# Substitutions in an antibody Fv against a MarR family regulator

The target was a MarR family transcriptional regulator from Thomasclavelia.

Target sequence: MTEPQWQILSKNIQLFHSFARMILTQEKLRSLTANEMEIISHIYLSKEHQTPLSISQATNMKKEAVSRSLKNLFNKKLLNKIKCPFDERSYYLIITPRGLLEMDKNYQILLKPYIFLKQELGEETFHNLIQSIEKANSLFKLYKEMESINEIL

Starting Fv, numbered sequentially along each chain: VH: QVQLQESGPGLVKPSETLSLTCTVSGGSNGLYSDSWIRQPPGKGLEWIGYIINSGQTVYNPSLKSRVTISVDTAKNQFSLNLNSVTAADTAVYYCARNSYGDFLSGSSGGVTSVWGQGTPVTVSS VL: DIVMTQSPLSLPVTPGEPASMSCRSSQSLLDDDGINDLDWYLQKPGQSPQLLIYLNTNRASGVSDRFSGSGSGTNFTLKISRVEAEDVGVYYCMQEYDLHITFGPGTKVDIK

The two are predicted to dock like this:
Amino acid sequence: MTEPQWQILSKNIQLFHSFARMILTQEKLRSLTANEMEIISHIYLSKEHQTPLSISQATNMKKEAVSRSLKNLFNKKLLNKIKCPFDERSYYLIITPRGLLEMDKNYQILLKPYIFLKQELGEETFHNLIQSIEKANSLFKLYKEMESINEIL
Amino acid sequence: QVQLQESGPGLVKPSETLSLTCTVSGGSNGLYSDSWIRQPPGKGLEWIGYIINSGQTVYNPSLKSRVTISVDTAKNQFSLNLNSVTAADTAVYYCARNSYGDFLSGSSGGVTSVWGQGTPVTVSS
Amino acid sequence: DIVMTQSPLSLPVTPGEPASMSCRSSQSLLDDDGINDLDWYLQKPGQSPQLLIYLNTNRASGVSDRFSGSGSGTNFTLKISRVEAEDVGVYYCMQEYDLHITFGPGTKVDIK
């Protein structure tokens, strides 16, 4: 038979921490913050023009965090703005060529450990790892909802 | 390897719309922007505009009231429409793609710029 | 709009010798990261433009190390350490600092 289940699960905590530490250490090499990367990536992937409001809605960031991140991106010339034709008080966000180059540098940093894992594990094993994490995240949302209900009862 | 080819009519009547298409062959594993540039006979280069990811466009302010750049990702094409042309719009029209890195190779970021051969357009009655 | 100027407009050269040309901008192209948002293109006779230098100092892939860019702010220089016959053409500087990309008028390089 195997070790007691609680000991196995306790060792898994250390594995999760080691995995997360590697990813977070690699992410610290970025020149852009997590919020800045999320904003500029959303603009690039969107099929419609984005405004500060639409960014706040899409990312669930507070207005103040969006405003700070946009200010930094404008100052670095990674984004610019053009007047919204239907609302004088709003503007569309535009990724500059300098912004595209900076996005590439930051994506290269963020993707390296995942590209390495994909290469070393192979496509099928890497896919299964990602699917398992996705399922686990969905179950944790359910877990939090169940904790809230139990506190009421 | 990325290659670009312009296509469209070489002769357009004044006041009509100039429509050009750029067909892109070869894939991209990274970020890119697609541009139109023109060169009047015996003159320098003039940037018309660029488009990224099917939606975001930036146009030359002197042309923005007349220009539309669009993309068809299913066909790997992007297009230029220039309305209400005059003789001043006679030029060679180039399409170009700037590529920013390659995610699969893991190489450091850099810029690669690939241009089509250019297509001459004459505006004449 | 950022106005780009180039000098000389015509540059006769002798193969084997160095050559140099200037580009000026109406405002600084130096961004907050200390990078100048200036590119150099060469258009050889009968050909499409090709990228030589991006961000002032970086050679594009496949470009000879005979080409180098330097300068900062509003003054930029492209140098060819040893001119070759295939270097003939028009050299354009281009700025990407502003959203409205603009080109200089070009320096035409010809063999004497």
């Amino acid at each position: 038979m195997t070790e007691p289940q609680w000991q196995i699960l306790s060792k898994n905590i250390q594995l999760f921490h080691s995995f997360a530490r590697m990813i977070l250490t690699q992410e610290k090499l970025r020149s852009l913050t997590a919020n800045e990367m999320e904003i500029i990536s959303h603009i690039y992937l969107s099929k419609e023009h984005q405004t500060p409001l639409s960014i706040s809605q899409a990312t669930n960031m507070k207005k103040e965090a969006v405003s700070r991140s946009l200010k930094n991106l404008f100052n670095k010339k990674l984004l610019n703005k053009i007047k919204c034709p239907f609302d004088e008080r709003s503007y569309y966000l535009i990724i500059t060529p300098r912004g595209l180059l900076e996005m590439d540098k930051n994506y290269q940093i963020l993707l390296k450990p995942y590209i390495f894992l994909k290469q070393e594990l192979g496509e099928e094993t890497f896919h299964n790892l990602i699917q398992s994490i996705e399922k686990a995240n969905s179950l944790f949302k359910l877990y939090k909802e169940m904790e809230s209900i139990n506190e009421i009862l | 390897q990325v290659q670009l080819q312009e296509s469209g009519p070489g002769l357009v009547k004044p006041s009509e719309t100039l429509s050009l298409t750029c067909t892109v062959s070869g894939g991209s594993n990274g970020l890119y922007s697609d541009s139109w540039i023109r060169q009047p006979p015996g003159k320098g280069l003039e940037w018309i505009g660029y488009i990224i990811n099917s939606g975001q466009t930036v146009y030359n302010p002197s042309l923005k009231s007349r220009v539309t750049i669009s993309v068809d990702t299913a066909k790997n094409q992007f297009s230029l429409n220039l309305n209400s042309v005059t003789a001043a719009d006679t030029a060679v029209y180039y399409c170009a793609r700037n590529s920013y890195g390659d995610f699969l190779s893991g190489s450091s970021g850099g810029v690669t710029s690939v241009w089509g051969q250019g297509t001459p357009v004459t505006v004449s009655s | 709009d950022i106005v780009m100027t180039q000098s000389p407009l015509s540059l006769p050269v002798t193969p084997g010798e160095p050559a140099s040309m200037s580009c000026r901008s109406s405002q600084s192209l130096l961004d907050d990261d200390g990078i100048n948002d200036l590119d150099w293109y060469l258009q050889k006779p009968g050909q499409s433009p090709q990228l030589l230098i991006y961000l002032n100092t970086n050679r594009a892939s496949g470009v000879s190390d005979r080409f180098s860019g330097s300068g900062s702010g509003t003054n930029f220089t492209l140098k060819i350490s040893r001119v070759e016959a295939e270097d003939v053409g028009v050299y354009y500087c281009m700025q990407e600092y502003d959203l409205h990309i603009t080109f200089g008028p070009g320096t035409k390089v010809d063999i004497k």

All structures and binding effects described here were predicted by computation, and none was measured in an experiment.

## VH Y32F and Y100I

VH Y32F with Y100I was predicted to be neutral. VH F32 gained a backbone hydrogen bond to target Y44, while VH I100 kept the tyrosine's contacts with target L100 and L101 and added D104. An aliphatic side chain apparently could serve against these leucines. The starting design was retained.

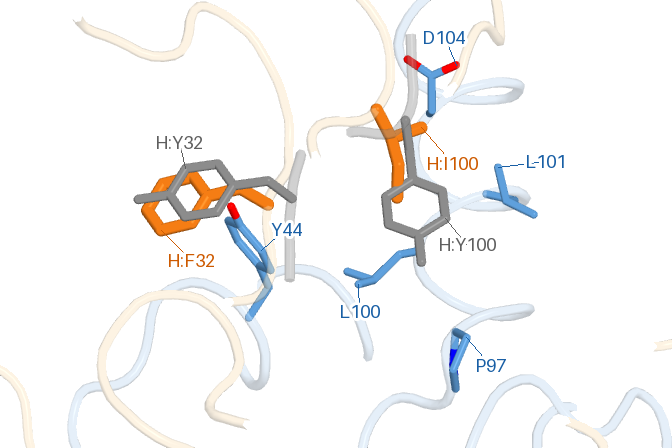
VH Y32F and Y100I near target Y44, L100, L101 and D104, with old side chains gray, new ones orange and target residues blue. These views use one predicted model apiece and draw its polar contacts as dashes; only those that persist from model to model count as bonds in the text.

## VH D102H and S108T

Predicted affinity fell with VH D102H and S108T. The histidine rested against target Q108, but the backbone hydrogen bonds from VH 102 and S107 to that glutamine disappeared. The threonine made no lasting contact. Packing may have been a poor exchange for those bonds.

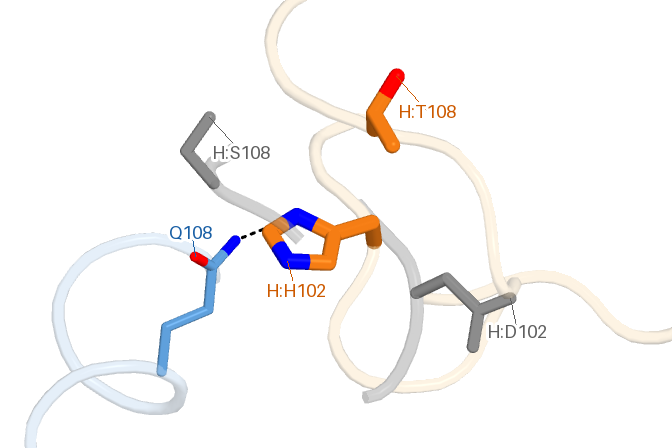
VH D102H and S108T beside target Q108.

## VH G106I and VL Y97F

Combining VH G106I with VL Y97F was predicted to diminish binding. The isoleucine reached target I115, and either aromatic residue at VL 97 lay against target K77. However, VH S107 again lost its bond to target Q108, perhaps because replacing a flexible glycine constrained CDR-H3.

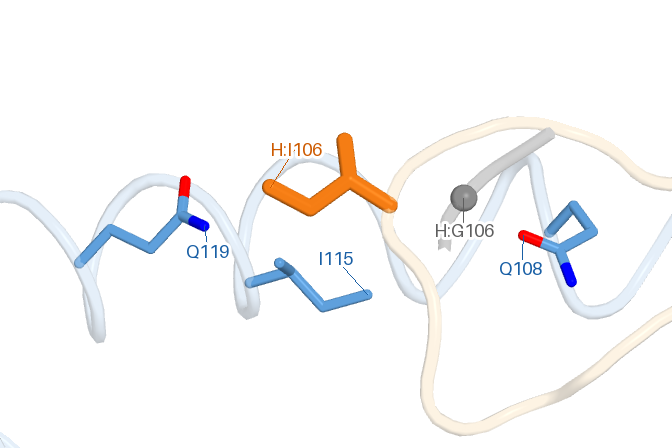
VH G106I with target Q108, I115 and Q119.

## VH L31N and F103Y

The variant carrying VH L31N and F103Y was predicted to be deleterious. In CDR-H1, the leucine had contacted target Y44, L100, M103 and D104. Asparagine hydrogen-bonded to Y44 but lost M103 and D104, suggesting that a small polar residue suited this largely hydrophobic patch poorly. VH 103 also exchanged target Y107 for Q108, so either substitution could have been responsible.

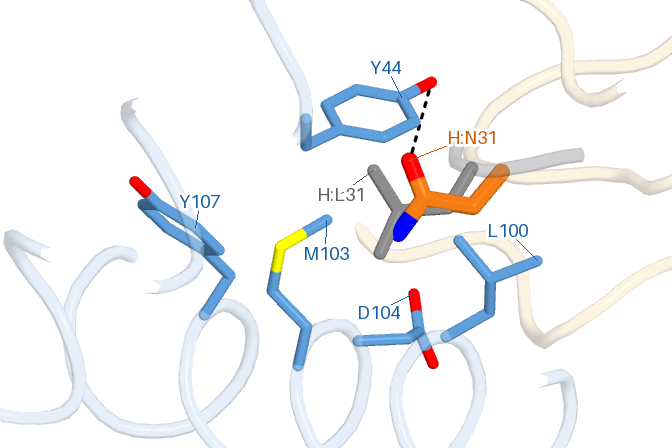
VH L31N among target Y44, L100, M103, D104 and Y107.

## VH L31Y and VL E96V

VH L31Y and VL E96V left predicted affinity about level. The tyrosine kept the leucine's partners except target L100, while the valine gave up the glutamate's contact with target P97. There seemed to be room for a ring at VH 31, but neither substitution was kept.

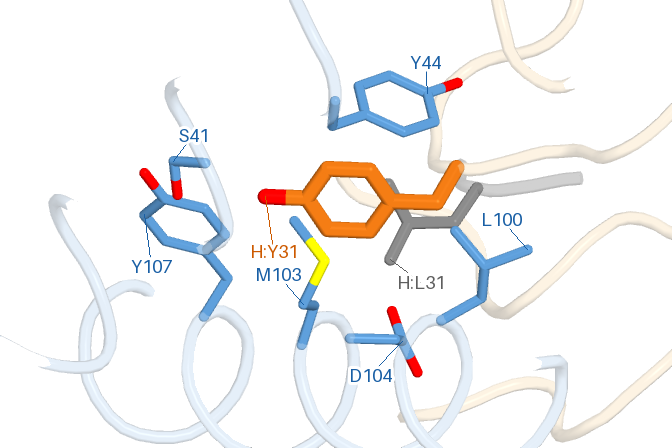
VH L31Y among target Y44, L100, M103, D104 and Y107.

## VH I52L and VL D32S

Little change in binding was predicted for VH I52L with VL D32S. In CDR-H2, leucine held on to target I95 but lost Y44 and L100. The serine hydrogen-bonded to the backbone of target N75, which the aspartate had rested against, possibly offsetting that loss.

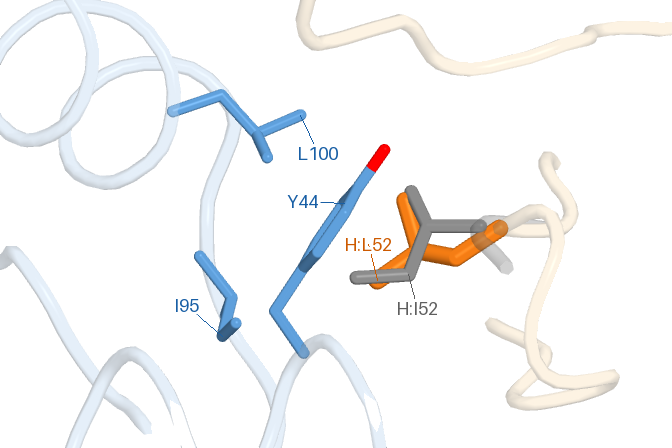
VH I52L near target Y44, I95 and L100.

## VH N53S and S54N

VH N53S with S54N was predicted to boost binding. At VH 53, simple contact with target Y44 became a hydrogen bond. VH 54, which had only grazed target K47, now lay against Y44 and bonded to its backbone. These short polar side chains plausibly anchored CDR-H2, although their separate contributions were unknown.

Elsewhere, VH I52 lost target Y44 and I95, while VH Y100, VH V111 and VL D31 gained target P97, L101 and K76, respectively. This variant became the best design so far, and both substitutions were carried forward.

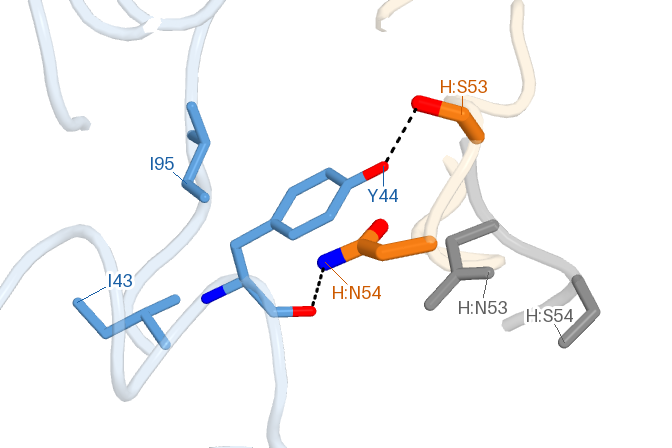
VH N53S and S54N near target I43, Y44 and I95, with the old binder superimposed on the new pose.

## VH N54W and VL D31G

Against this new baseline, VH N54W with VL D31G was predicted to be neutral, and it was not adopted. The tryptophan lay against target K47, VH 53 and 54 lost their bonds to target Y44, and the glycine removed a salt bridge to target R98. New contacts may have compensated, including a backbone hydrogen bond from VH Y32 to target Y44.

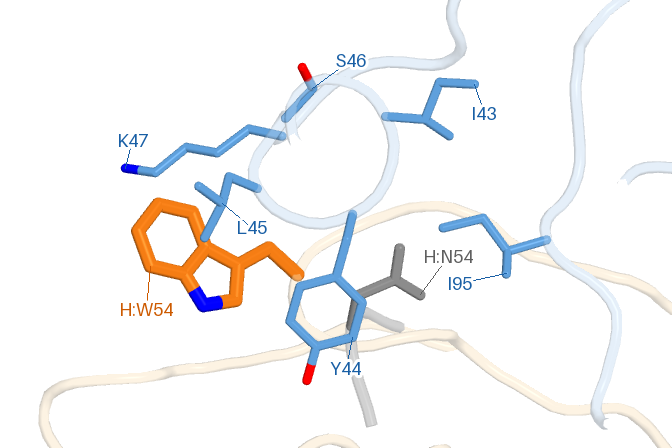
VH N54W beside target Y44 and K47.

## VH V111E and VL Y97M

With VH V111E and VL Y97M, predicted affinity fell. The valine had sat against target L101, whereas glutamate hardly reached it, consistent with a charge being ill suited to a hydrophobic neighbor. Methionine preserved contact with target K77, but CDR-L1 lost interactions with target N75, K76 and R98, which offered another explanation.

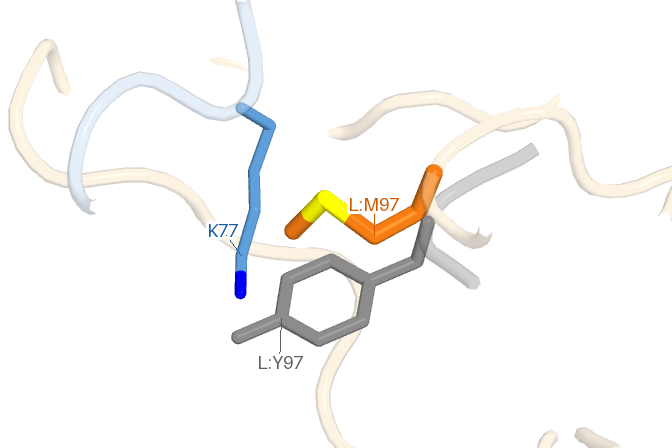
VL Y97M beside target K77.

## VL D33Y and I35D

Together, VL D33Y and I35D were predicted to diminish binding. A salt bridge to target R98 moved from VL 33 to VL 35, and the tyrosine spread across target K76, L78, R98 and E102. This broader contact apparently did not repay the loss of hydrogen bonds from VL D32 and VH N54 to the target backbone at N75 and Y44.

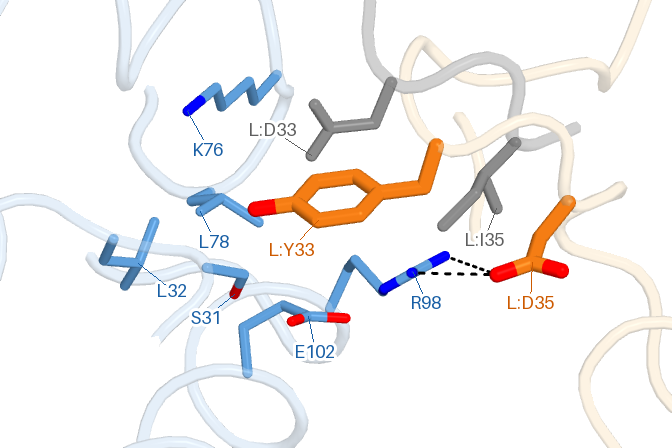
VL D33Y and I35D near target K76, L78, R98 and E102.

## VH Y100R and VL Y54N

VH Y100R, paired with the framework substitution VL Y54N, was predicted to be deleterious. VH Y100 had covered target P97, L100 and L101; arginine instead bonded to the L101 backbone and touched target K105. VL 54 lost its faint contact with L101, and VH F103 left target Y107 and L111. Reduced hydrophobic packing was a likely cause.

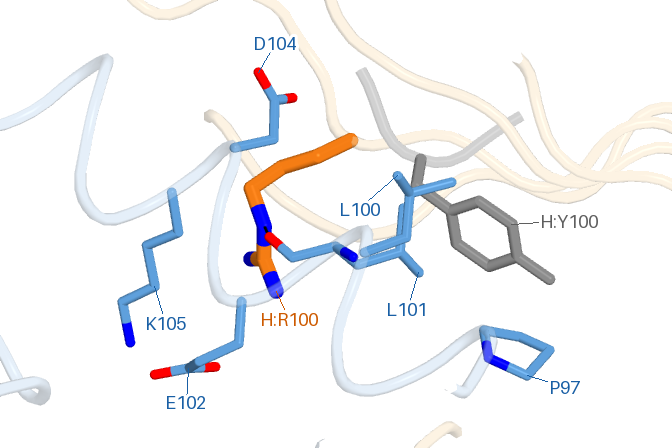
VH Y100R with target P97, L100, L101 and K105.

## VH N54I and Y100F

Predicted affinity fell when VH N54I was combined with Y100F. The isoleucine contacted target K47, and VH 53 and 54 lost their bonds to target Y44, this time with no replacement from VH Y32. The phenylalanine kept target L100 and L101 but lost P97. Either loss could have mattered.

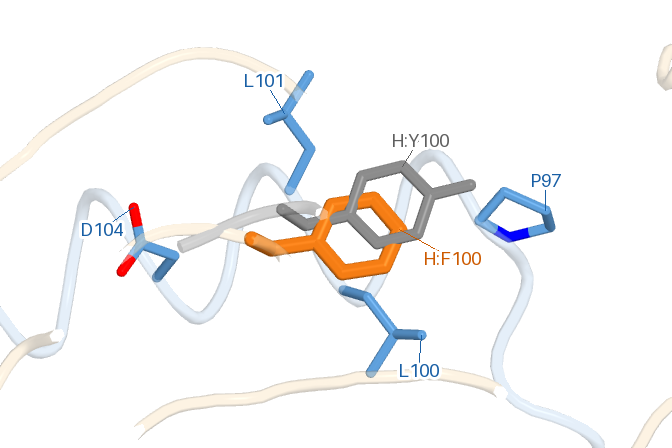
VH Y100F with target P97, L100, L101 and D104.

## VH L31F and F103P

VH L31F with F103P was predicted to be beneficial. VH F31 retained all the leucine's partners and added target Y107, suggesting that a larger nonpolar ring filled the patch more completely. VH P103 kept Y107 but lost target Q108, L111 and a backbone hydrogen bond to D104. Proline might have stiffened CDR-H3, but neither substitution was tested alone. Both entered the best design so far.

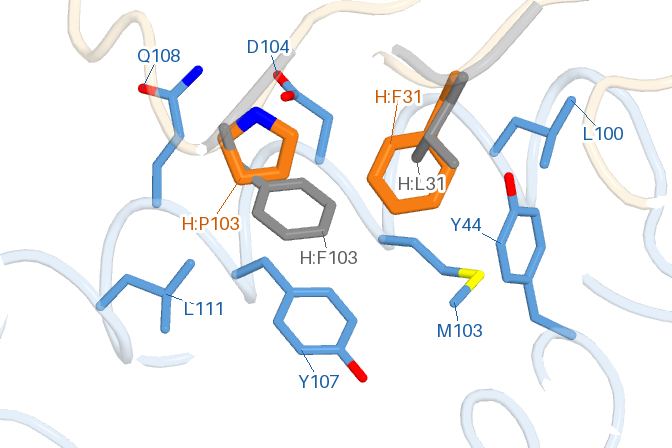
VH L31F and F103P among target Y44, L100, M103, D104, Y107 and L111.

## VL D32S and T57S

VL D32S with T57S made no clear difference to predicted binding, and the pair was set aside. VL S32 stayed bonded to target N75 and added a bond to the K76 backbone, perhaps balancing the lost salt bridge between VL D33 and target R98. Neither residue at VL 57 engaged the target consistently.

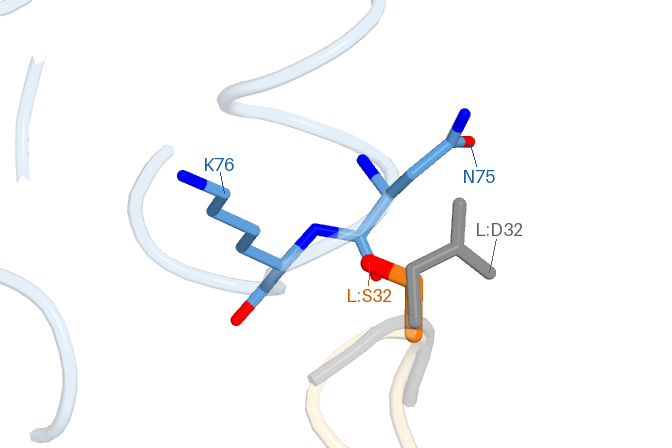
VL D32S beside target N75 and K76.

## The final design and what the target favored

The best design overall carried VH L31F, N53S, S54N and F103P: VH: QVQLQESGPGLVKPSETLSLTCTVSGGSNGFYSDSWIRQPPGKGLEWIGYIISNGQTVYNPSLKSRVTISVDTAKNQFSLNLNSVTAADTAVYYCARNSYGDPLSGSSGGVTSVWGQGTPVTVSS VL: DIVMTQSPLSLPVTPGEPASMSCRSSQSLLDDDGINDLDWYLQKPGQSPQLLIYLNTNRASGVSDRFSGSGSGTNFTLKISRVEAEDVGVYYCMQEYDLHITFGPGTKVDIK

It was predicted to bind far better than the starting design, with moderate confidence in the modelled interface.

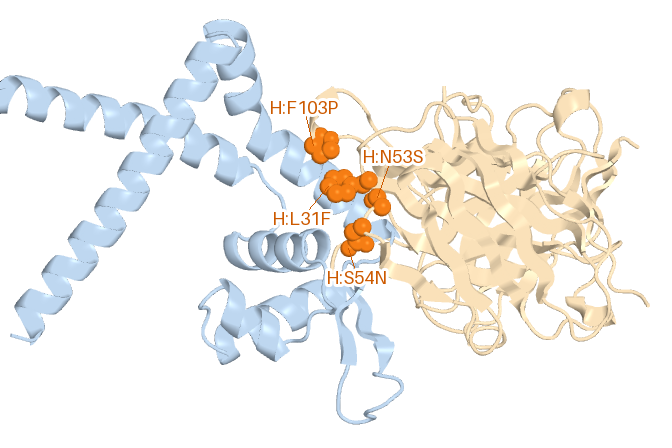
The final complex, with the target pale blue, the binder pale orange and the substituted side chains as orange spheres.

The predictions favored hydrophobic cover for the target's helices: phenylalanine at VH 31 against target Y44, L100, M103 and Y107, accompanied by proline at VH 103; a bulky, uncharged residue at VH 100 over target L100 and L101; and valine at VH 111. They also favored short hydrogen-bonding residues at VH 53 and 54 beside target Y44. VL D31, D33 and D37 supplied acidic partners for target R98, although losing an individual salt bridge was sometimes tolerated.

The predictions argued against a small polar residue at VH 31, charges at VH 100 or 111, and added bulk that cost backbone hydrogen bonds without replacing them. Because substitutions always came in pairs, each of these preferences remained an inference.